# Mutating a minibinder against a Thermococcus chitonophagus methyltransferase

Target, a methyltransferase from Thermococcus chitonophagus (possibly a single domain): MARKLAQTVMIVEPVPSGNEAYLRFAELWRKAMTSIGRYEVYQLPEYWWRLAKEAGFNITLKKIIRWNSYVPSEVLMNMGEETVKEWKELGVHKEIIEEFKEFLKEKPKMKWSDIAVIVASRA

Starting minibinder: QKYKIKEIIPFPGGESKRQRELMERLLKVLAEKMGEEITVQDLIDIVIDAKEKDPDIEISFGLILEKVKN

The two are predicted to dock like this:
């Protein structure tokens, strides 16, 4: 019997939440990363708690930190310009970059992401 | 319940230069707390502070924690 060895893990992840504009932004980001061979997958909080349970952990905290505010239009445009520059440098397909520029042109009301916190312990 | 951070696990995520820089700073804050006795709420407060300072950060990491016994 392992003496006093208790493993506790804390997982902190962004939630693919918020409004439709944020989800569109996240999808464009995913397409861009996939086009250069990088995979990024947002997971629902339930995914993380299922993994913890399957590994024999008891979940002791499930919390969503709600970030209920909009990205200021000026900030979104600045983020967009920087993103386009970086995507060009990384070799993201031109078609995806143009799609992102069209998204920005509409000046969408985008919310910031929420944050999931999961704490789990193994007896 | 108090804990000590035993290991910080950065998760792969957004690959932009800005995102890497923001996460690196947060991971450094966490690393400075290794060996200290902290609560889950202290860790949550660190996360909230990071998001407040840079709302565009996509925070993604794991911690292995050790319970502190009395």
């Amino acid at each position: 019997m392992a003496r006093k060895l208790a493993q506790t893990v804390m997982i902190v992840e962004p939630v693919p939440s918020g409004n439709e504009a944020y989800l569109r932004f996240a999808e464009l980001w995913r397409k861009a990363m996939t086009s250069i061979g990088r995979y990024e997958v947002y997971q629902l909080p339930e995914y993380w708690w299922r993994l913890a349970k399957e590994a024999g952990f008891n979940i002791t905290l499930k919390k969503i930190i709600r970030w209920n505010s909009y990205v200021p239009s000026e900030v979104l445009m600045n983020m967009g310009e920087e993103t386009v520059k970086e995507w060009k440098e990384l070799g993201v397909h031109k078609e995806i970059i143009e799609e992102f520029k069209e998204f920005l042109k509409e000046k969408p009301k985008m919310k910031w992401s929420d944050i999931a916190v999961i704490v789990a312990s193994r007896a | 319940q108090k804990y000590k951070i035993k290991e910080i696990i950065p998760f792969p995520g957004g690959e932009s230069k800005r995102q890497r820089e923001l996460m690196e700073r947060l991971l450094k804050v966490l690393a400075e707390k290794m060996g200290e006795e902290i609560t889950v709420q202290d860790l949550i407060d660190i996360v909230i502070d990071a998001k407040e300072k840079d709302p565009d950060i996509e925070i993604s990491f794991g911690l292995i924690l050790e319970k502190v016994k009395n």

Every structure and binding outcome here is a computational prediction, not a measurement.

## G14→N

The candidate carries G14→N and is predicted to bind more tightly than the starting design. In this binder loop, glycine makes a backbone hydrogen bond to target E40. Asparagine instead rests against target R38 and hydrogen-bonds to the backbone of Y39, while binder R18 gains contact with target M79. A small polar side chain plausibly suits the exposed backbone here. This becomes the working design.

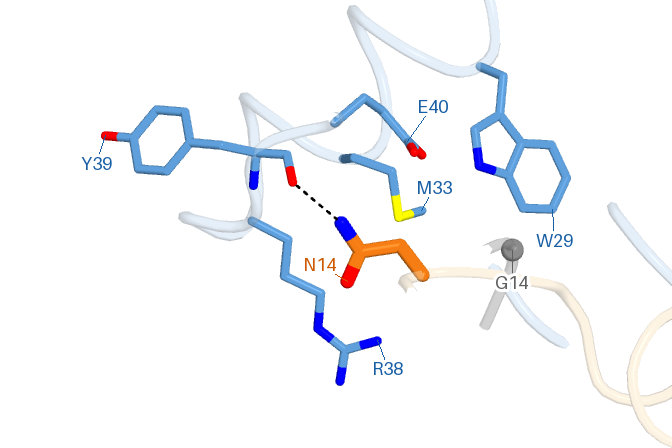
G14→N near target R38, Y39 and E40, with the old side chain gray, the new one orange and target residues blue. These views use one predicted model apiece and draw its polar contacts as dashes; some don't hold up in repeat predictions, and the text doesn't count them.

## R18→K

Placed in the working design, R18→K seems unfavorable to predicted binding. Arginine, in the binder's first helix, lies against target M79, whereas lysine finds no lasting partner. The charge is unchanged, so arginine's reach and broad, flat tip may be what matters. R18 stays.

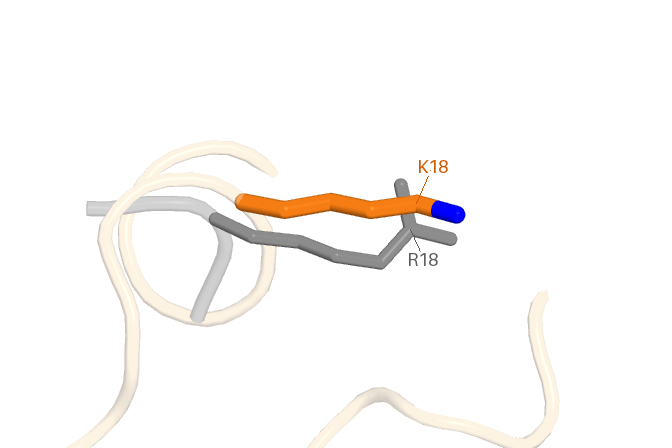
R18→K, with the old binder laid onto the new pose and no target residue near enough to draw.

## Y3→K and D56→Q

The computed effect of Y3→K with D56→Q is strongly unfavorable. Y3, on the binder's first strand, normally touches target T8. The loop residue D56 sits against target V75 and W112, with a backbone hydrogen bond to the latter. The candidate cannot be placed on the target with confidence, so there are no new contacts to read, and either mutation could be responsible. Neither is kept.

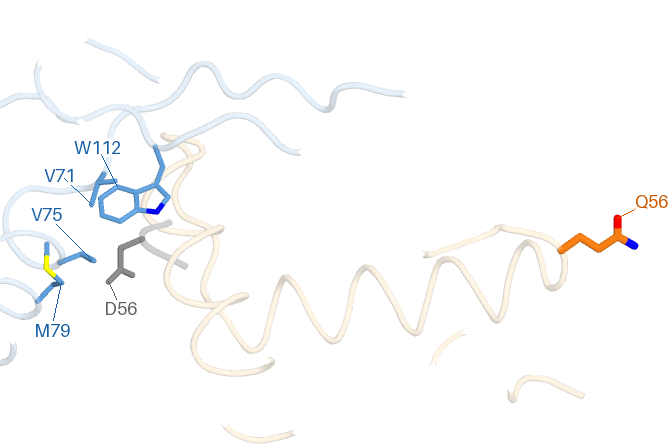
D56→Q laid onto the earlier pose, near target V71, V75, M79 and W112.

## L65→K

For the L65→K variant, predicted binding strength falls sharply. L65 belongs to the binder's second strand, pairing backbone to backbone with target T8 and leaning its side chain on that residue. With lysine, no reliable binding arrangement emerges. Lysine can make the same backbone bonds, which suggests that the pairing also needs a nonpolar side chain to support it. L65 stays.

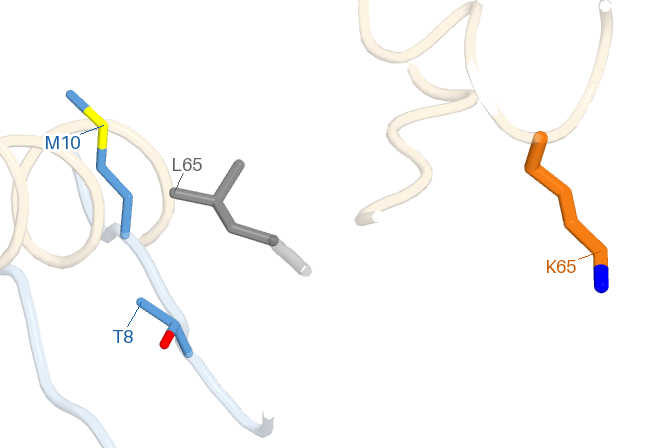
L65→K laid onto the earlier pose, beside target T8 and M10.

## E15→I and E58→D

The predicted binding call for E15→I with E58→D is a loss. Both sit in binder loops. E15 has no consistent partner, and isoleucine only grazes target W29, R38 and L90. E58 hydrogen-bonds to target Y22 and W112, while aspartate merely brushes target P14. Being one carbon shorter, it probably cannot reach those hydrogen-bond donors, though its share of the loss is not isolated. Both mutations are dropped.

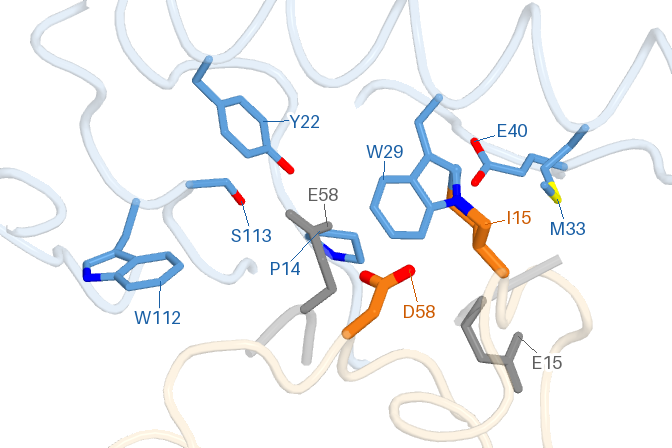
E58→D and E15→I, with target P14, Y22, W29, M33 and W112.

## K17→T and I59→M

Here K17→T and I59→M are evaluated, and the result is a looser predicted binder than the working design. In the first helix, K17 makes a backbone hydrogen bond to target E86, which threonine hardly contacts. At loop position 59, methionine settles onto target V12 and I115, which isoleucine only skims. That added packing may not offset the lost bond and the separation of binder R18 from target M79. The pair is discarded.

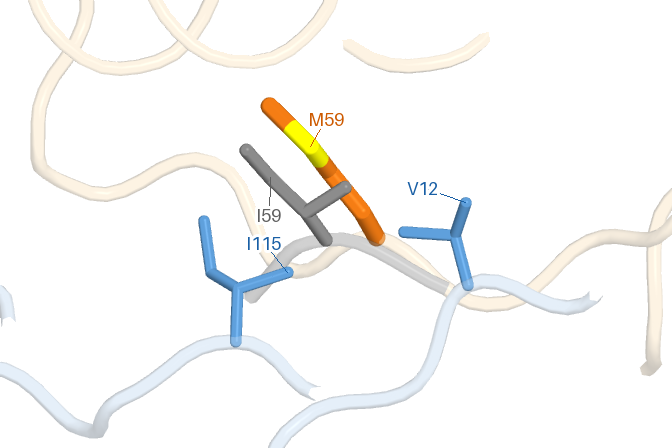
I59→M beside target V12 and I115.

## D56→N and I64→L

Together, D56→N and I64→L appear to hurt modelled binding. Asparagine gives up aspartate's backbone hydrogen bond to target W112 and only grazes that area. On the second strand, leucine reaches target Q7, where isoleucine lightly touches T8 and V9. Loosening of the loop around position 56 is a plausible cause, but the mutations are not separated. The working design stands.

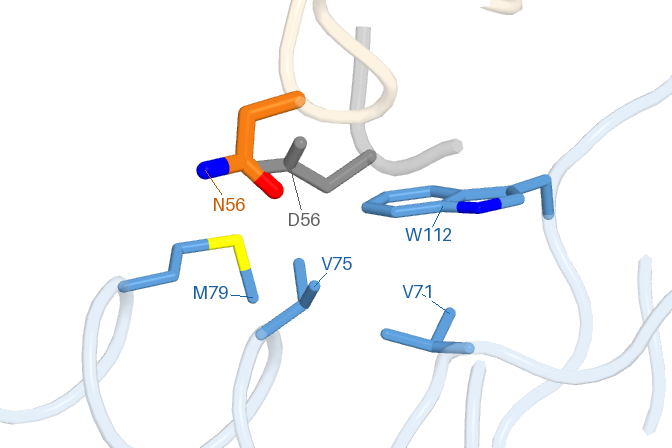
D56→N among target V71, V75, M79 and W112.

## I48→L

For I48→L, the predicted effect on binding is unfavorable. Either side chain packs from the binder's second helix onto target I65 and W67. Along that helix, however, binder I44, V47 and E52 lose touch with target K63, I115 and W67, respectively. Leucine's different branching may shift how the helix sits, outweighing a new salt bridge from binder R20 to target E86. I48 stays.

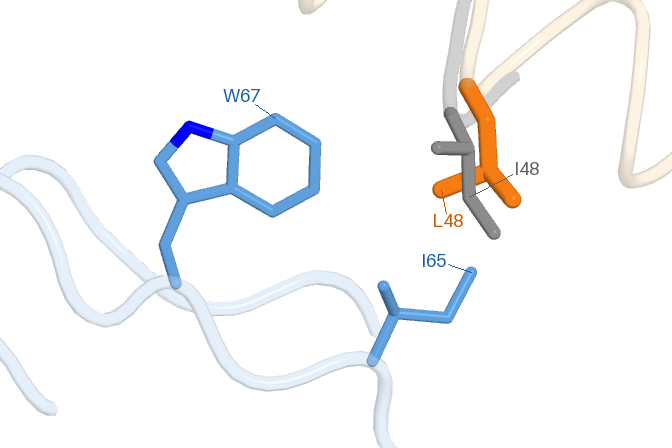
I48→L against target I65 and W67.

## I44→D and P55→W

With I44→D and P55→W, the expected strength of binding shrinks. In the second helix, aspartate turns isoleucine's packing on target K63 into a salt bridge and touches target I65. In the following loop, tryptophan keeps proline's contacts with target V71 and P72 and adds V75. Yet binder D56 loses its backbone bond to target W112. Bulk replacing a rigid proline may distort the loop, or the new charge may be costly beside a nonpolar patch. Neither is kept.

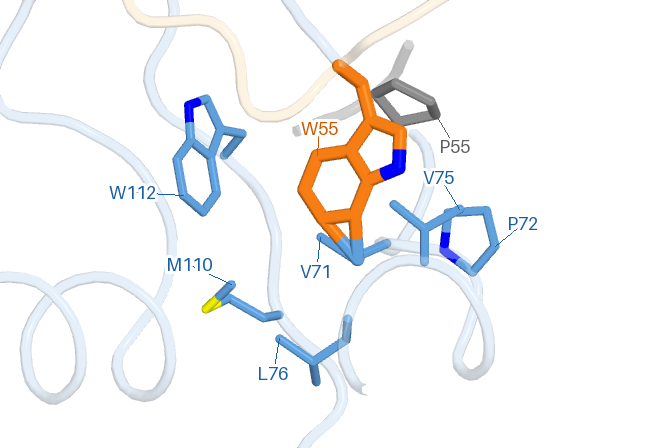
P55→W near target V71, P72, V75 and W112.

## I59→Y and S60→R

The computed call for I59→Y with S60→R is a loss of binding. Tyrosine packs more fully than isoleucine on target V12 and I115. Arginine replaces serine's hydrogen bond to target E13 with a salt bridge and reaches target P14 and Y42. Elsewhere, binder K17, R18 and V47 let go of target E86, M79 and V12, so the larger loop residues may displace other parts of the binder. Both are dropped.

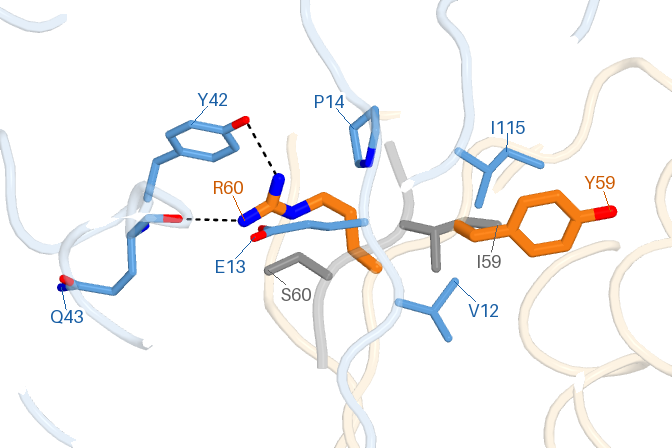
S60→R and I59→Y, with target V12, E13, P14, Y42 and I115.

## I48→N and D56→E

This candidate combines I48→N and D56→E, and it is predicted to hold the target more loosely than the working design. Asparagine still touches target I65 but loses W67, as might be expected of a polar group on a hydrophobic patch. Glutamate stays against target W112 without aspartate's backbone bond or its contact with V75. Either could contribute, and neither is carried forward.

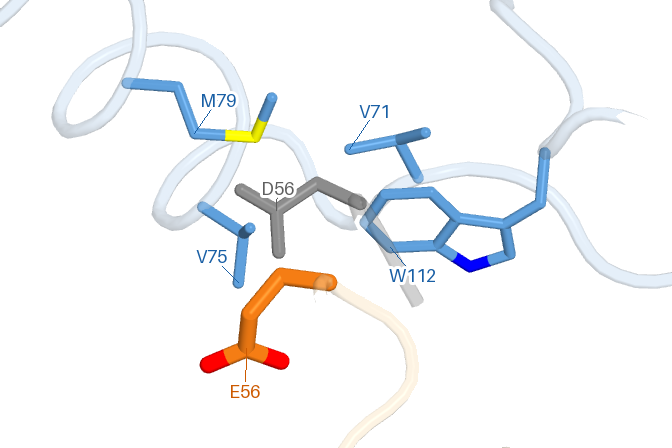
D56→E near target V71, V75, M79 and W112.

## K51→R and I59→L

Adding K51→R and I59→L seems to weaken predicted binding. In the second helix, arginine preserves lysine's packing on target W67, W112 and I115 and adds a hydrogen bond to the backbone of S113. Leucine firms up position 59's contact with target I115, although binder V47 loses it and N14 leaves target R38 and Y39. The mutated residues' own contacts do not explain the decline. The working design is unchanged.

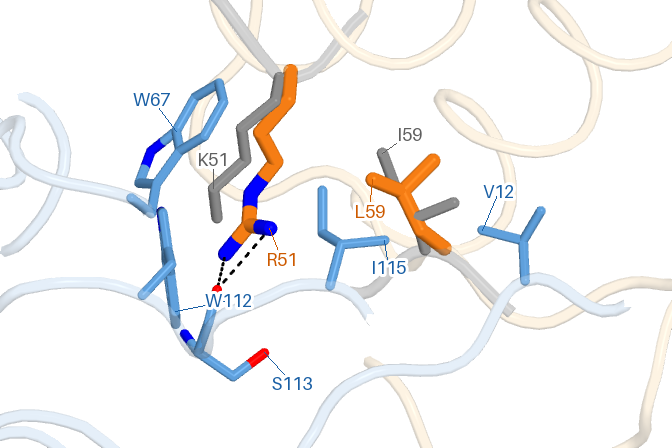
K51→R and I59→L, with target V12, W67, W112, S113 and I115.

## E58→L and K69→E

The modelled effect of E58→L with K69→E is unfavorable for binding. Leucine rests on target P14 but cannot make glutamate's hydrogen bonds to Y22 and W112. Position 69, at the binder's tail, has no persistent target contact with either charge. As with E58→D, the lost hydrogen bonds are a likely cause, though neither candidate changes E58 alone. Both mutations are set aside.

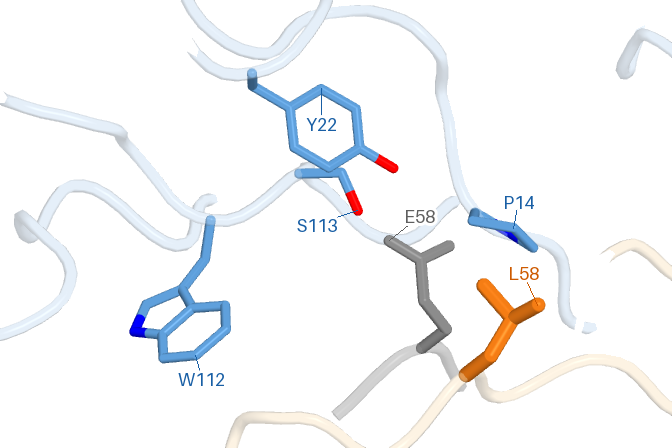
E58→L near target P14, Y22, W112 and S113.

## V47→L and F61→L

For the variant with V47→L and F61→L, predicted binding strength grows. Position 47, in the second helix, keeps its contact with target V12 and gives up I115. On the second strand, L61 retains phenylalanine's backbone pairing and packing with V12. Binder F11 now reaches target W48, V40 reaches M10, and K51 hydrogen-bonds to the backbone of S113, while N14 releases R38 and Y39. One side chain growing as the other shrinks may improve the fit around V12, but neither can be credited alone. This becomes the working design.

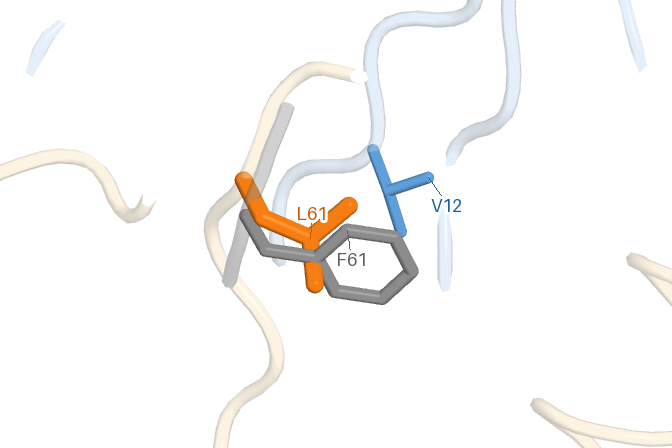
F61→L beside target V12.

## D56→E and G62→M

The predicted call for D56→E with G62→M is a loss. Glutamate keeps aspartate's contacts and adds target V71 and M79. On the second strand, methionine covers target V9 and I11, where glycine offers almost nothing. However, binder R18 loses the salt bridge it makes with target E82 in the working design, which may outweigh the extra packing. Neither mutation is kept.

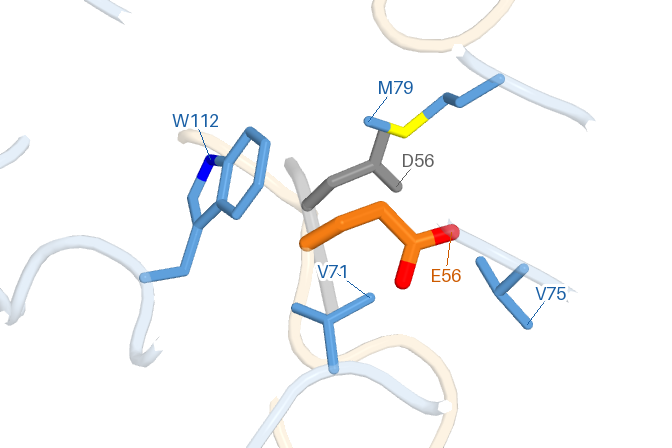
D56→E with target V71, V75, M79 and W112.

## D56→E

Now D56→E is evaluated alone, giving a looser predicted binder than the working design. Glutamate keeps the backbone bond to target W112 but trades V75 for M79. Binder R18 again loses its salt bridge to target E82, and F11 leaves target W48. Methionine at position 62 is therefore not needed for a decline, and the longer acid alone seems to unsettle contacts elsewhere. D56 stays.

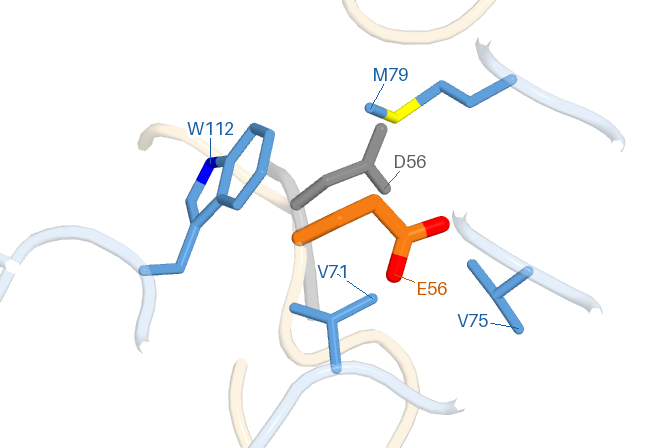
D56→E as a single mutation, near target V71, V75, M79 and W112.

## What the predictions favor

The best design carries G14→N, V47→L and F61→L. It has a confidently modelled interface and is predicted to bind far better than the starting design.

Final minibinder: QKYKIKEIIPFPGNESKRQRELMERLLKVLAEKMGEEITVQDLIDILIDAKEKDPDIEISLGLILEKVKN

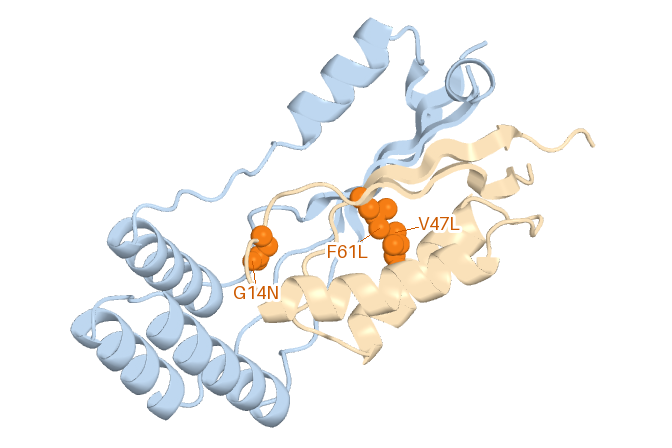
The whole final complex, with the target pale blue, the binder pale orange and side chains that differ from the start as orange spheres.

The predictions favor a binder strand that pairs with target V12, M10 and T8 and covers them with nonpolar side chains, here L61, L63 and L65. The second helix adds hydrophobic packing from V40 and L43 on target M10, L47 on V12, and β-branched I48 on I65 and W67, with K51 lying against target W67 and I115.

Around this core, side-chain length appears to matter. The models favor aspartate at binder position 56 beside target W112, glutamate at 58 to reach target Y22 and W112, and arginine at 18 for target M79 and E82. Asparagine is preferred to glycine at 14, although its initial contacts do not persist in the final model.

The changes to avoid, as computed, are lysine at 65 or 18, leucine at 48 and glutamate at 56. Every other replacement of D56, E58 or I59 also fares worse, though always alongside a second mutation. A new salt bridge or extra packing is no guarantee of a predicted gain, since it often comes with contacts lost elsewhere.